# Nanobody replacements against bacterial chorismate mutase

The target is a bacterial chorismate mutase: MKVIRGAITTENTREDIFKDTVILIEEIMRRNGLKKENLISIFFSATKDLTAAYPAEAVRKEMEFDDVPMMCFQEMEVNGSLPKCIRVAIFTNIDEKQEVKHVYLKEAKNLRPDLA

The starting nanobody, numbered sequentially along its chain: EVQLVESGGGLVQPGGSLRLSCAASGVTSSNNVMGWFRQAPGKGREFVATHYSSRKISRTNYADSVKGRFTISRDNAGNSVYLQMNSLRAEDTAVYYCLFIEKSRSLSDYGRFYWGQGTQVTVSS

Predicted structure:
Amino acid sequence: MKVIRGAITTENTREDIFKDTVILIEEIMRRNGLKKENLISIFFSATKDLTAAYPAEAVRKEMEFDDVPMMCFQEMEVNGSLPKCIRVAIFTNIDEKQEVKHVYLKEAKNLRPDLA
Amino acid sequence: EVQLVESGGGLVQPGGSLRLSCAASGVTSSNNVMGWFRQAPGKGREFVATHYSSRKISRTNYADSVKGRFTISRDNAGNSVYLQMNSLRAEDTAVYYCLFIEKSRSLSDYGRFYWGQGTQVTVSS
Repeated sequence: MKVIRGAITTENTREDIFKDTVILIEEIMRRNGLKKENLISIFFSATKDLTAAYPAEAVRKEMEFDDVPMMCFQEMEVNGSLPKCIRVAIFTNIDEKQEVKHVYLKEAKNLRPDLA
Repeated sequence: EVQLVESGGGLVQPGGSLRLSCAASGVTSSNNVMGWFRQAPGKGREFVATHYSSRKISRTNYADSVKGRFTISRDNAGNSVYLQMNSLRAEDTAVYYCLFIEKSRSLSDYGRFYWGQGTQVTVSS
């Protein structure tokens, strides 16, 4: 089992949250060669300034991930943290020897500037 | 306690150049990001450029709107960051904030962000 992480920044509208969540999940799947069958569960967090939609709803509706358990959390409010940020942890059934590629997009790139 | 002091803002004609400076004090780690965000009137704060430095790698990142016109650099000690802004346009008018992100193993992929007070850049005829 391997866990893949990622993050993206967005704006607080349903349309933007949906679009950016899908962009993030699609890029994670593409970079890691994932299919729906590889997904065990998906956990999202969103900073408190993102209130217009659930990221999990975006994935269920736009990507038809009906059988993947998901949960959304409010990210801890810590002074000096990156605002308007959706984070994700994807638990997968891929081979333990497979190198995983974590994905940080838009302003969330500043969370892992060591990654390409 | 990281503290940031920006300078170099001002009024410039379209097509002109400015160089912003930011000095960080209280820095205890060589593994950090320094960079610049900006906020135009009536808009949200937007990313401009970052410079990541660690013992193993150094990496820059630019917003698409400034690529080829702006250059970020750091001094040898890594406690000051600069933004060379060339071919300035009216849409570059904004308050420019220095950014410092502390990285450590204990912070994982969160980081601790510090913001300067900002310096005004105005591009006008």

Every structure and binding outcome described here is a computational prediction, not a measurement.

## Trial 1: Arginine in place of Tyr52, phenylalanine in place of Tyr110

Binder Tyr52, in CDR2, rests against target Pro113 and Asp114. Tyr110, in CDR3, hydrogen-bonds to target Glu75 and lies against it and Arg87. Under these replacements, predicted binding is far worse, and no reliable pose emerges. Phenylalanine lacks the hydroxyl for that bond, though the arginine may also contribute. The starting design remains the parent.

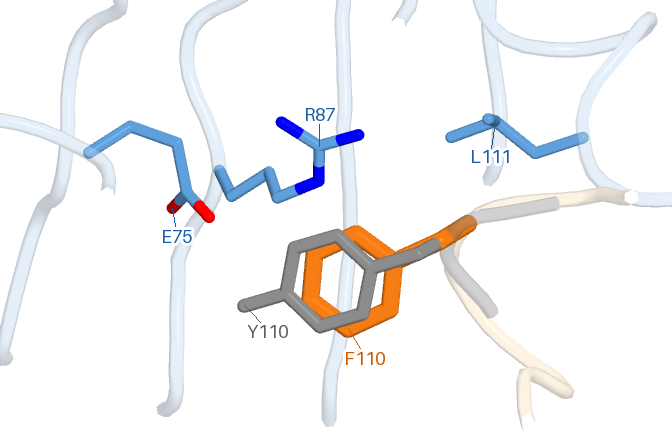
Phenylalanine in place of Tyr110 near target Glu75, Arg87 and Leu111, with the old side chain gray, the new orange and the target blue. Dashes in these pictures mark polar contacts in a single prediction; a bond that most other predictions lack is treated as absent in the text.

## Trial 2: Lysine in place of Tyr110, histidine in place of Arg112

Binder Tyr110 contacts target Glu75 and Arg87, while the binder's Arg112, also in CDR3, grazes target Gly80. The computed verdict is strongly detrimental, with the binder's placement unresolved. Lysine could pair with Glu75, but it may be a poor substitute for a ring beside positively charged Arg87.

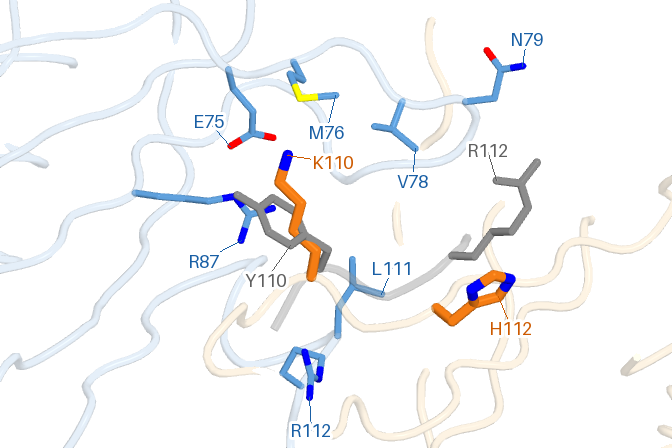
Lysine and histidine in place of Tyr110 and Arg112, near target Glu75, Asn79 and Arg87.

## Trial 3: Methionine in place of Asp109, serine in place of Tyr110

Binder Asp109, in CDR3, forms a salt bridge with target Arg5 and a hydrogen bond with Tyr104; its neighbor Tyr110 holds target Glu75. Compared with the parent, the pair produces far looser predicted binding and no credible complex. Losing charge and ring together plausibly unseats the loop.

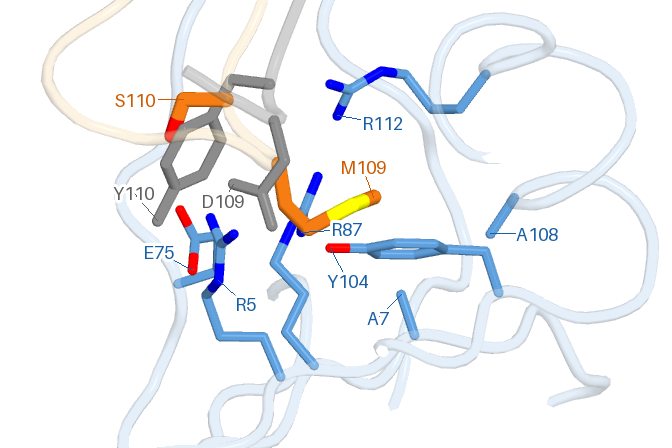
Methionine and serine in place of Asp109 and Tyr110, near target Arg5, Glu75, Arg87 and Tyr104.

## Trial 4: Valine in place of Ile57, valine in place of Asp109

Binder Ile57, in CDR2, only brushes target Asp114, whereas Asp109 engages target Arg5 and Tyr104. What follows for modelled binding is severe impairment, without a dependable pose. Valine cannot reproduce the aspartate's polar bonds, making position 109 the likelier cause.

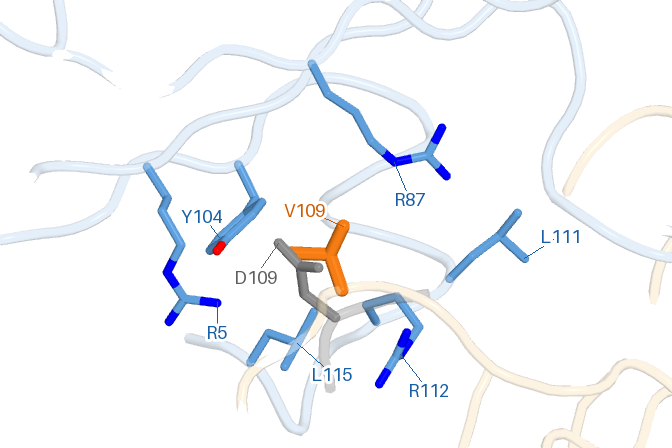
Valine in place of Asp109, near target Arg5, Arg87 and Tyr104.

## Trial 5: Tryptophan in place of Tyr52, asparagine in place of Ser104

Binder Tyr52 lies against target Pro113 and Asp114; Ser104, in CDR3, has no lasting target contact. Under these replacements, predicted binding is better, and the variant becomes the parent.

Trp52 keeps the same partners, and Asn104 stays unengaged. Binder Asp109 gains a backbone hydrogen bond to target Arg87, while Thr50 loses its bond to target Asn110. A broader ring may cover the proline better, but an indirect effect of the asparagine cannot be excluded.

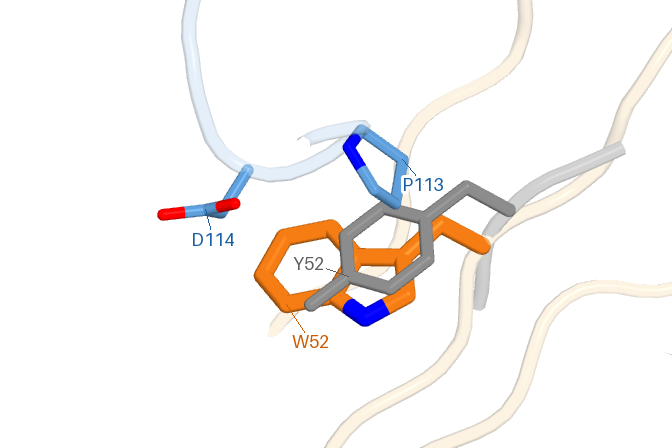
Tryptophan in place of Tyr52, beside target Pro113 and Asp114.

## Trial 6: Serine in place of Asp109, phenylalanine in place of Tyr110

Binder Asp109 now forms salt bridges with target Arg5 and Arg112, and Tyr110 still bonds to target Glu75. The computed verdict is heavily detrimental, and the pose becomes uncertain. A small polar group and a bare ring apparently cannot stand in for the carboxylate and phenol together.

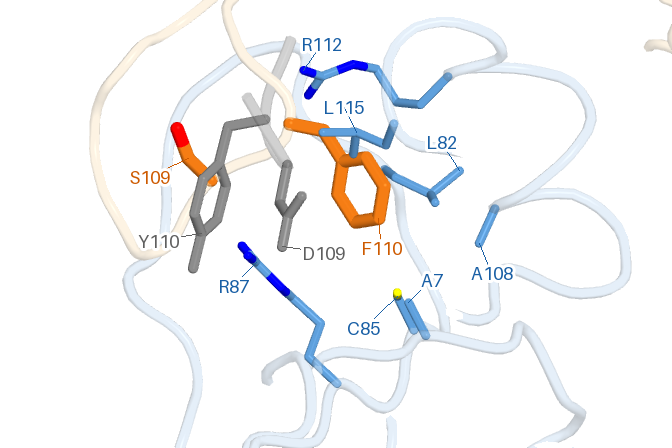
Serine and phenylalanine in place of Asp109 and Tyr110, near target Arg87, Arg112 and Leu115.

## Trial 7: Leucine in place of Asp109, tyrosine in place of Phe113

Binder Asp109 sits among the target's arginines. Phe113, in CDR3, contacts target Leu82, Asn110 and Leu111 and bonds backbone to backbone with Gly80. Against the parent, the pair produces much looser predicted binding.

The pose shifts. Tyr113 retains the backbone bond, and Leu109 leans on target Arg87 and Tyr104 but makes no salt bridges. Nonpolar contact seems poor compensation for the charge.

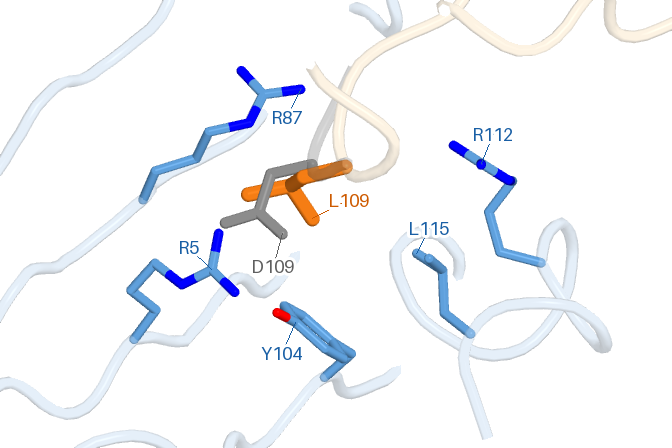
Leucine in place of Asp109, near target Arg5, Arg87, Tyr104 and Arg112.

## Trial 8: Arginine in place of Thr50, glutamate in place of Asp109

Binder Thr50, in CDR2, skims target Asn110, while Asp109 bonds to target Arg5, Arg87, Tyr104 and Arg112. What follows for modelled binding is impairment, though milder than with the uncharged replacements at 109.

Glu109 preserves the salt bridges and the bond to Tyr104, but loses the backbone bond to Arg87. Arg50 bonds to target Asn110 and lies against Lys109. Either the longer acid or the neighboring positive charges could be responsible.

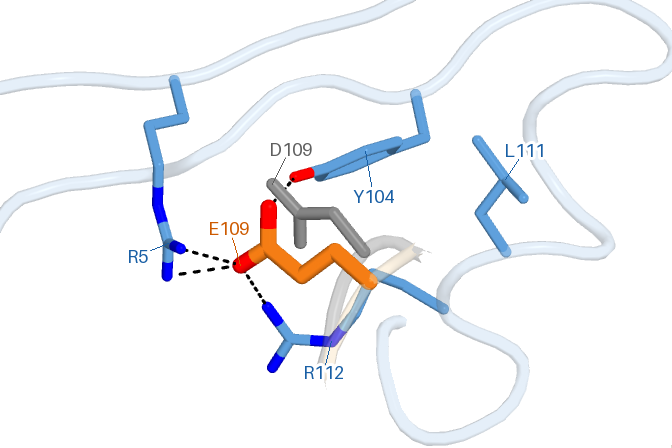
Glutamate in place of Asp109, near target Arg5, Tyr104 and Arg112.

## Trial 9: Arginine in place of Tyr110, serine in place of Phe113

Binder Tyr110 lies against target Glu75 and Arg87, and Phe113 against target Leu82 and Leu111. Under these replacements, predicted binding is far worse, with no trustworthy pose. Arginine may be repelled by Arg87, and serine offers the leucines little nonpolar surface.

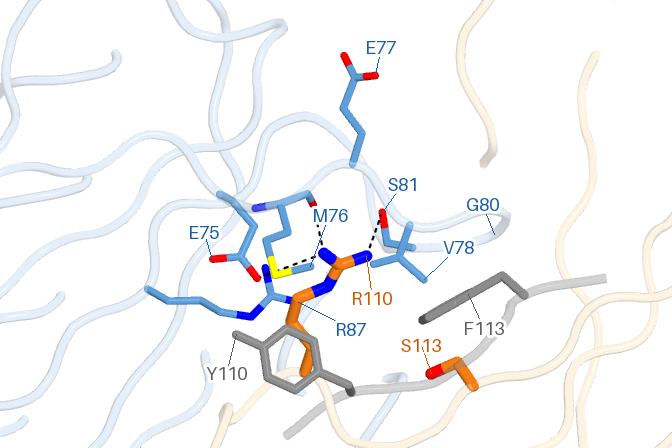
Arginine and serine in place of Tyr110 and Phe113, near target Glu75, Gly80 and Arg87.

## Trial 10: Tyrosine in place of Trp52, alanine in place of Asn104

Binder Trp52 covers target Pro113 and Asp114, and Asn104 has no stable partner. The computed verdict is sharply detrimental, and no clear pose is found. The contacts do not explain this: the variant differs from the starting design, which does dock, only at position 104. That residue may influence the loop's shape.

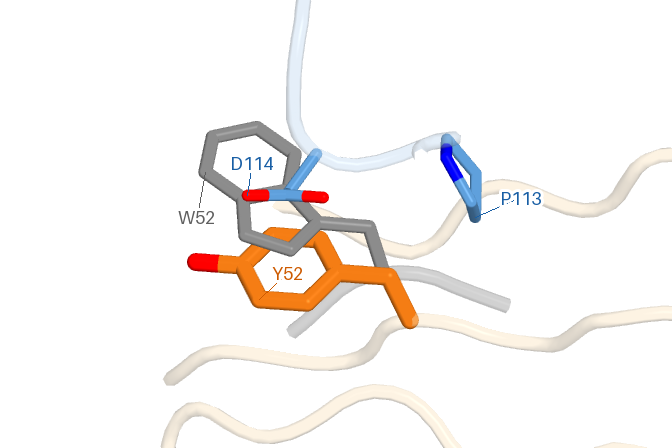
Tyrosine in place of Trp52, beside target Pro113 and Asp114.

## Trial 11: Serine in place of Thr50, aspartate in place of Tyr110

Binder Thr50 lightly meets target Asn110, and Tyr110 bonds to target Glu75. Relative to the parent, the pair produces far looser predicted binding, without a settled placement. Aspartate removes the ring and brings negative charge toward Glu75, probably the more disruptive change.

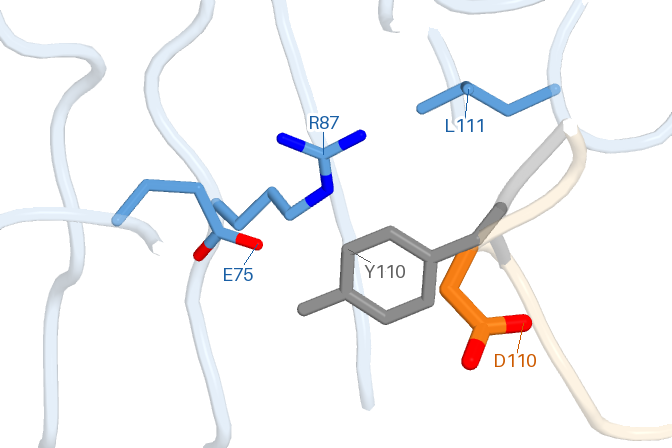
Aspartate in place of Tyr110, near target Glu75, Arg87 and Leu111.

## Trial 12: Valine in place of Ile101, leucine in place of Phe113

Binder Ile101, in CDR3, contacts target Asn110, and Phe113 rests on target Leu82, Asn110 and Leu111. What follows for modelled binding is a large enhancement, and this variant becomes the parent.

Leu113 keeps both leucine contacts and the backbone bond to target Gly80, while Val101 only grazes target Leu111 and Arg112. Binder Phe37 now reaches target Leu111, and Phe47 and Thr50 engage target Asn110, although Asp109 loses its salt bridge to target Arg112. The smaller side chains may let this target helix settle closer to the framework; neither can be credited alone.

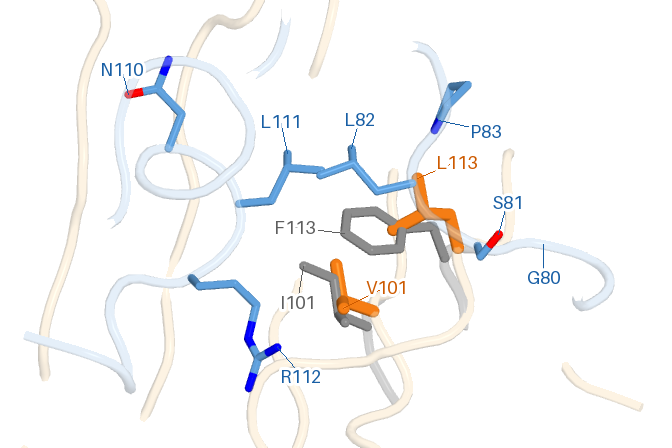
Valine and leucine in place of Ile101 and Phe113, near target Gly80, Leu82, Asn110 and Leu111.

## Trial 13: Tyrosine in place of Thr50, isoleucine in place of Leu99

Binder Thr50 bonds to the backbone of target Asn110 and touches Leu111 and Pro113. Leu99, in CDR3, also meets target Leu111. Under these replacements, predicted binding is far worse, and no convincing complex forms. A bulky ring may crowd the helix, and isoleucine's different branching could add to the misfit.

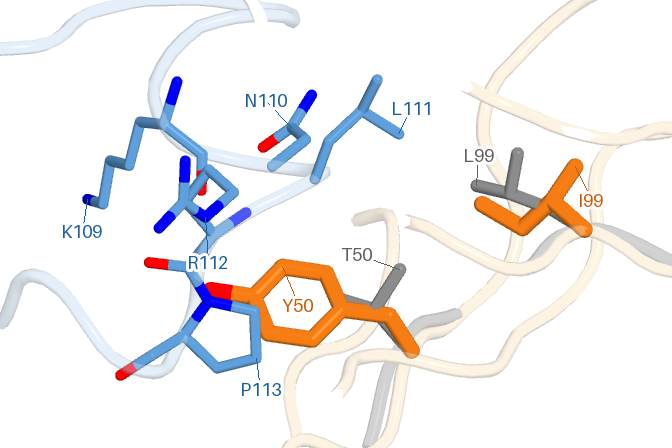
Tyrosine and isoleucine in place of Thr50 and Leu99, laid onto the parent's pose near target Asn110, Leu111 and Pro113.

## Trial 14: Glycine in place of Arg59, valine in place of Leu99

Binder Arg59, in CDR2, lies along target Pro113 and Ala116, and Leu99 touches target Leu111. The computed verdict is detrimental. Val99 keeps its partner, but Gly59 makes no lasting contact, and binder Val33 loses target Pro113. Reduced coverage of the target's tail may outweigh new CDR3 contacts.

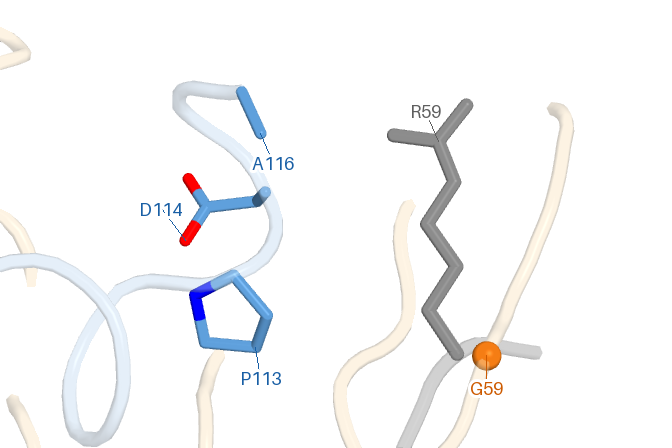
Glycine in place of Arg59, near target Pro113, Asp114 and Ala116.

## Trial 15: Asparagine in place of Lys103, aspartate in place of Gly111

In CDR3, binder Lys103 forms a salt bridge with target Asp114, close to the like-charged target Arg112. Gly111 skirts target Gly80, Ser81, Leu82 and Arg112. Compared with the parent, the pair produces much looser predicted binding.

Asp111 gains a salt bridge to target Arg112, but Asn103 loses the one to Asp114, and binder Asp109 no longer bonds to target Tyr104. A side chain at the glycine position may distort the loop.

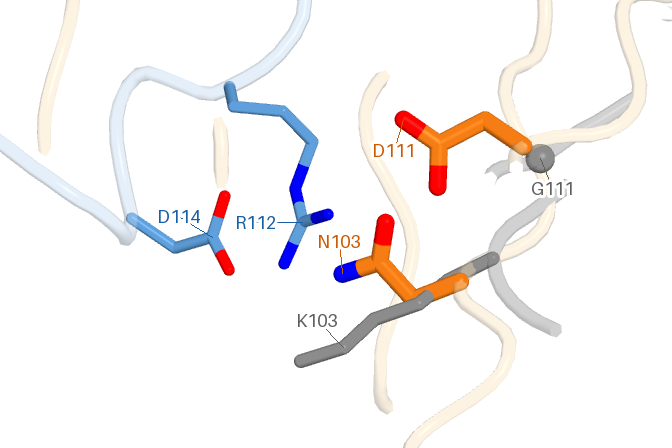
Asparagine and aspartate in place of Lys103 and Gly111, near target Arg112 and Asp114.

## Trial 16: Lysine in place of Arg59, methionine in place of Arg112

Binder Arg59 contacts target Pro113 and Ala116, and the binder's Arg112 rests on target Gly80. What follows for modelled binding is impairment. Lys59 keeps Pro113 and bonds to Ala116's backbone, while Met112 keeps Gly80. However, binder Asp109 loses its salt bridge and backbone bond to target Arg87, suggesting an indirect cost.

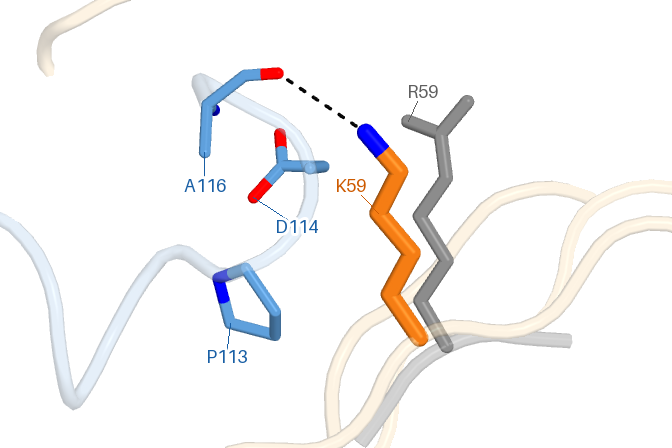
Lysine in place of Arg59, near target Pro113, Asp114 and Ala116.

## The resulting design

The best design comes from trial 12 and carries Trp52, Val101, Asn104 and Leu113. Its interface is confidently modelled, and its predicted binding is far better than the starting design's.

Its sequence is: EVQLVESGGGLVQPGGSLRLSCAASGVTSSNNVMGWFRQAPGKGREFVATHWSSRKISRTNYADSVKGRFTISRDNAGNSVYLQMNSLRAEDTAVYYCLFVEKNRSLSDYGRLYWGQGTQVTVSS

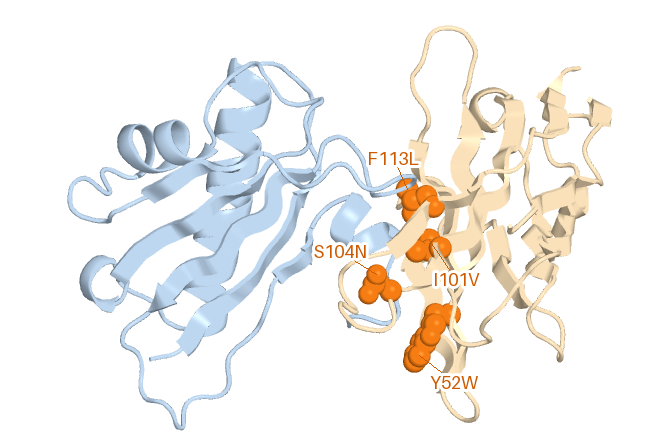
The final complex, with the target pale blue, the binder pale orange and side chains that differ from the start as orange spheres.

## What this target wants

The predictions favor aspartate at binder position 109, facing target Arg5, Arg87 and Tyr104, and tyrosine at 110, bonding to target Glu75. Every variant altering either fares worse, although each also carries another replacement.

Around target Leu82 and Leu111, they favor modest aliphatic side chains: binder Leu99, Val101 and Leu113, supported by framework Phe37 and a small threonine at 50. Along the target's tail, they favor binder Trp52 and Arg59 against Pro113, and Lys103 paired with Asp114. Binder Asn104 is worth retaining despite its lack of steady contact.

They disfavor removing the charge at binder position 109 or the phenol at 110, adding bulk at 50, and accepting a new salt bridge at 111 at the expense of established bonds.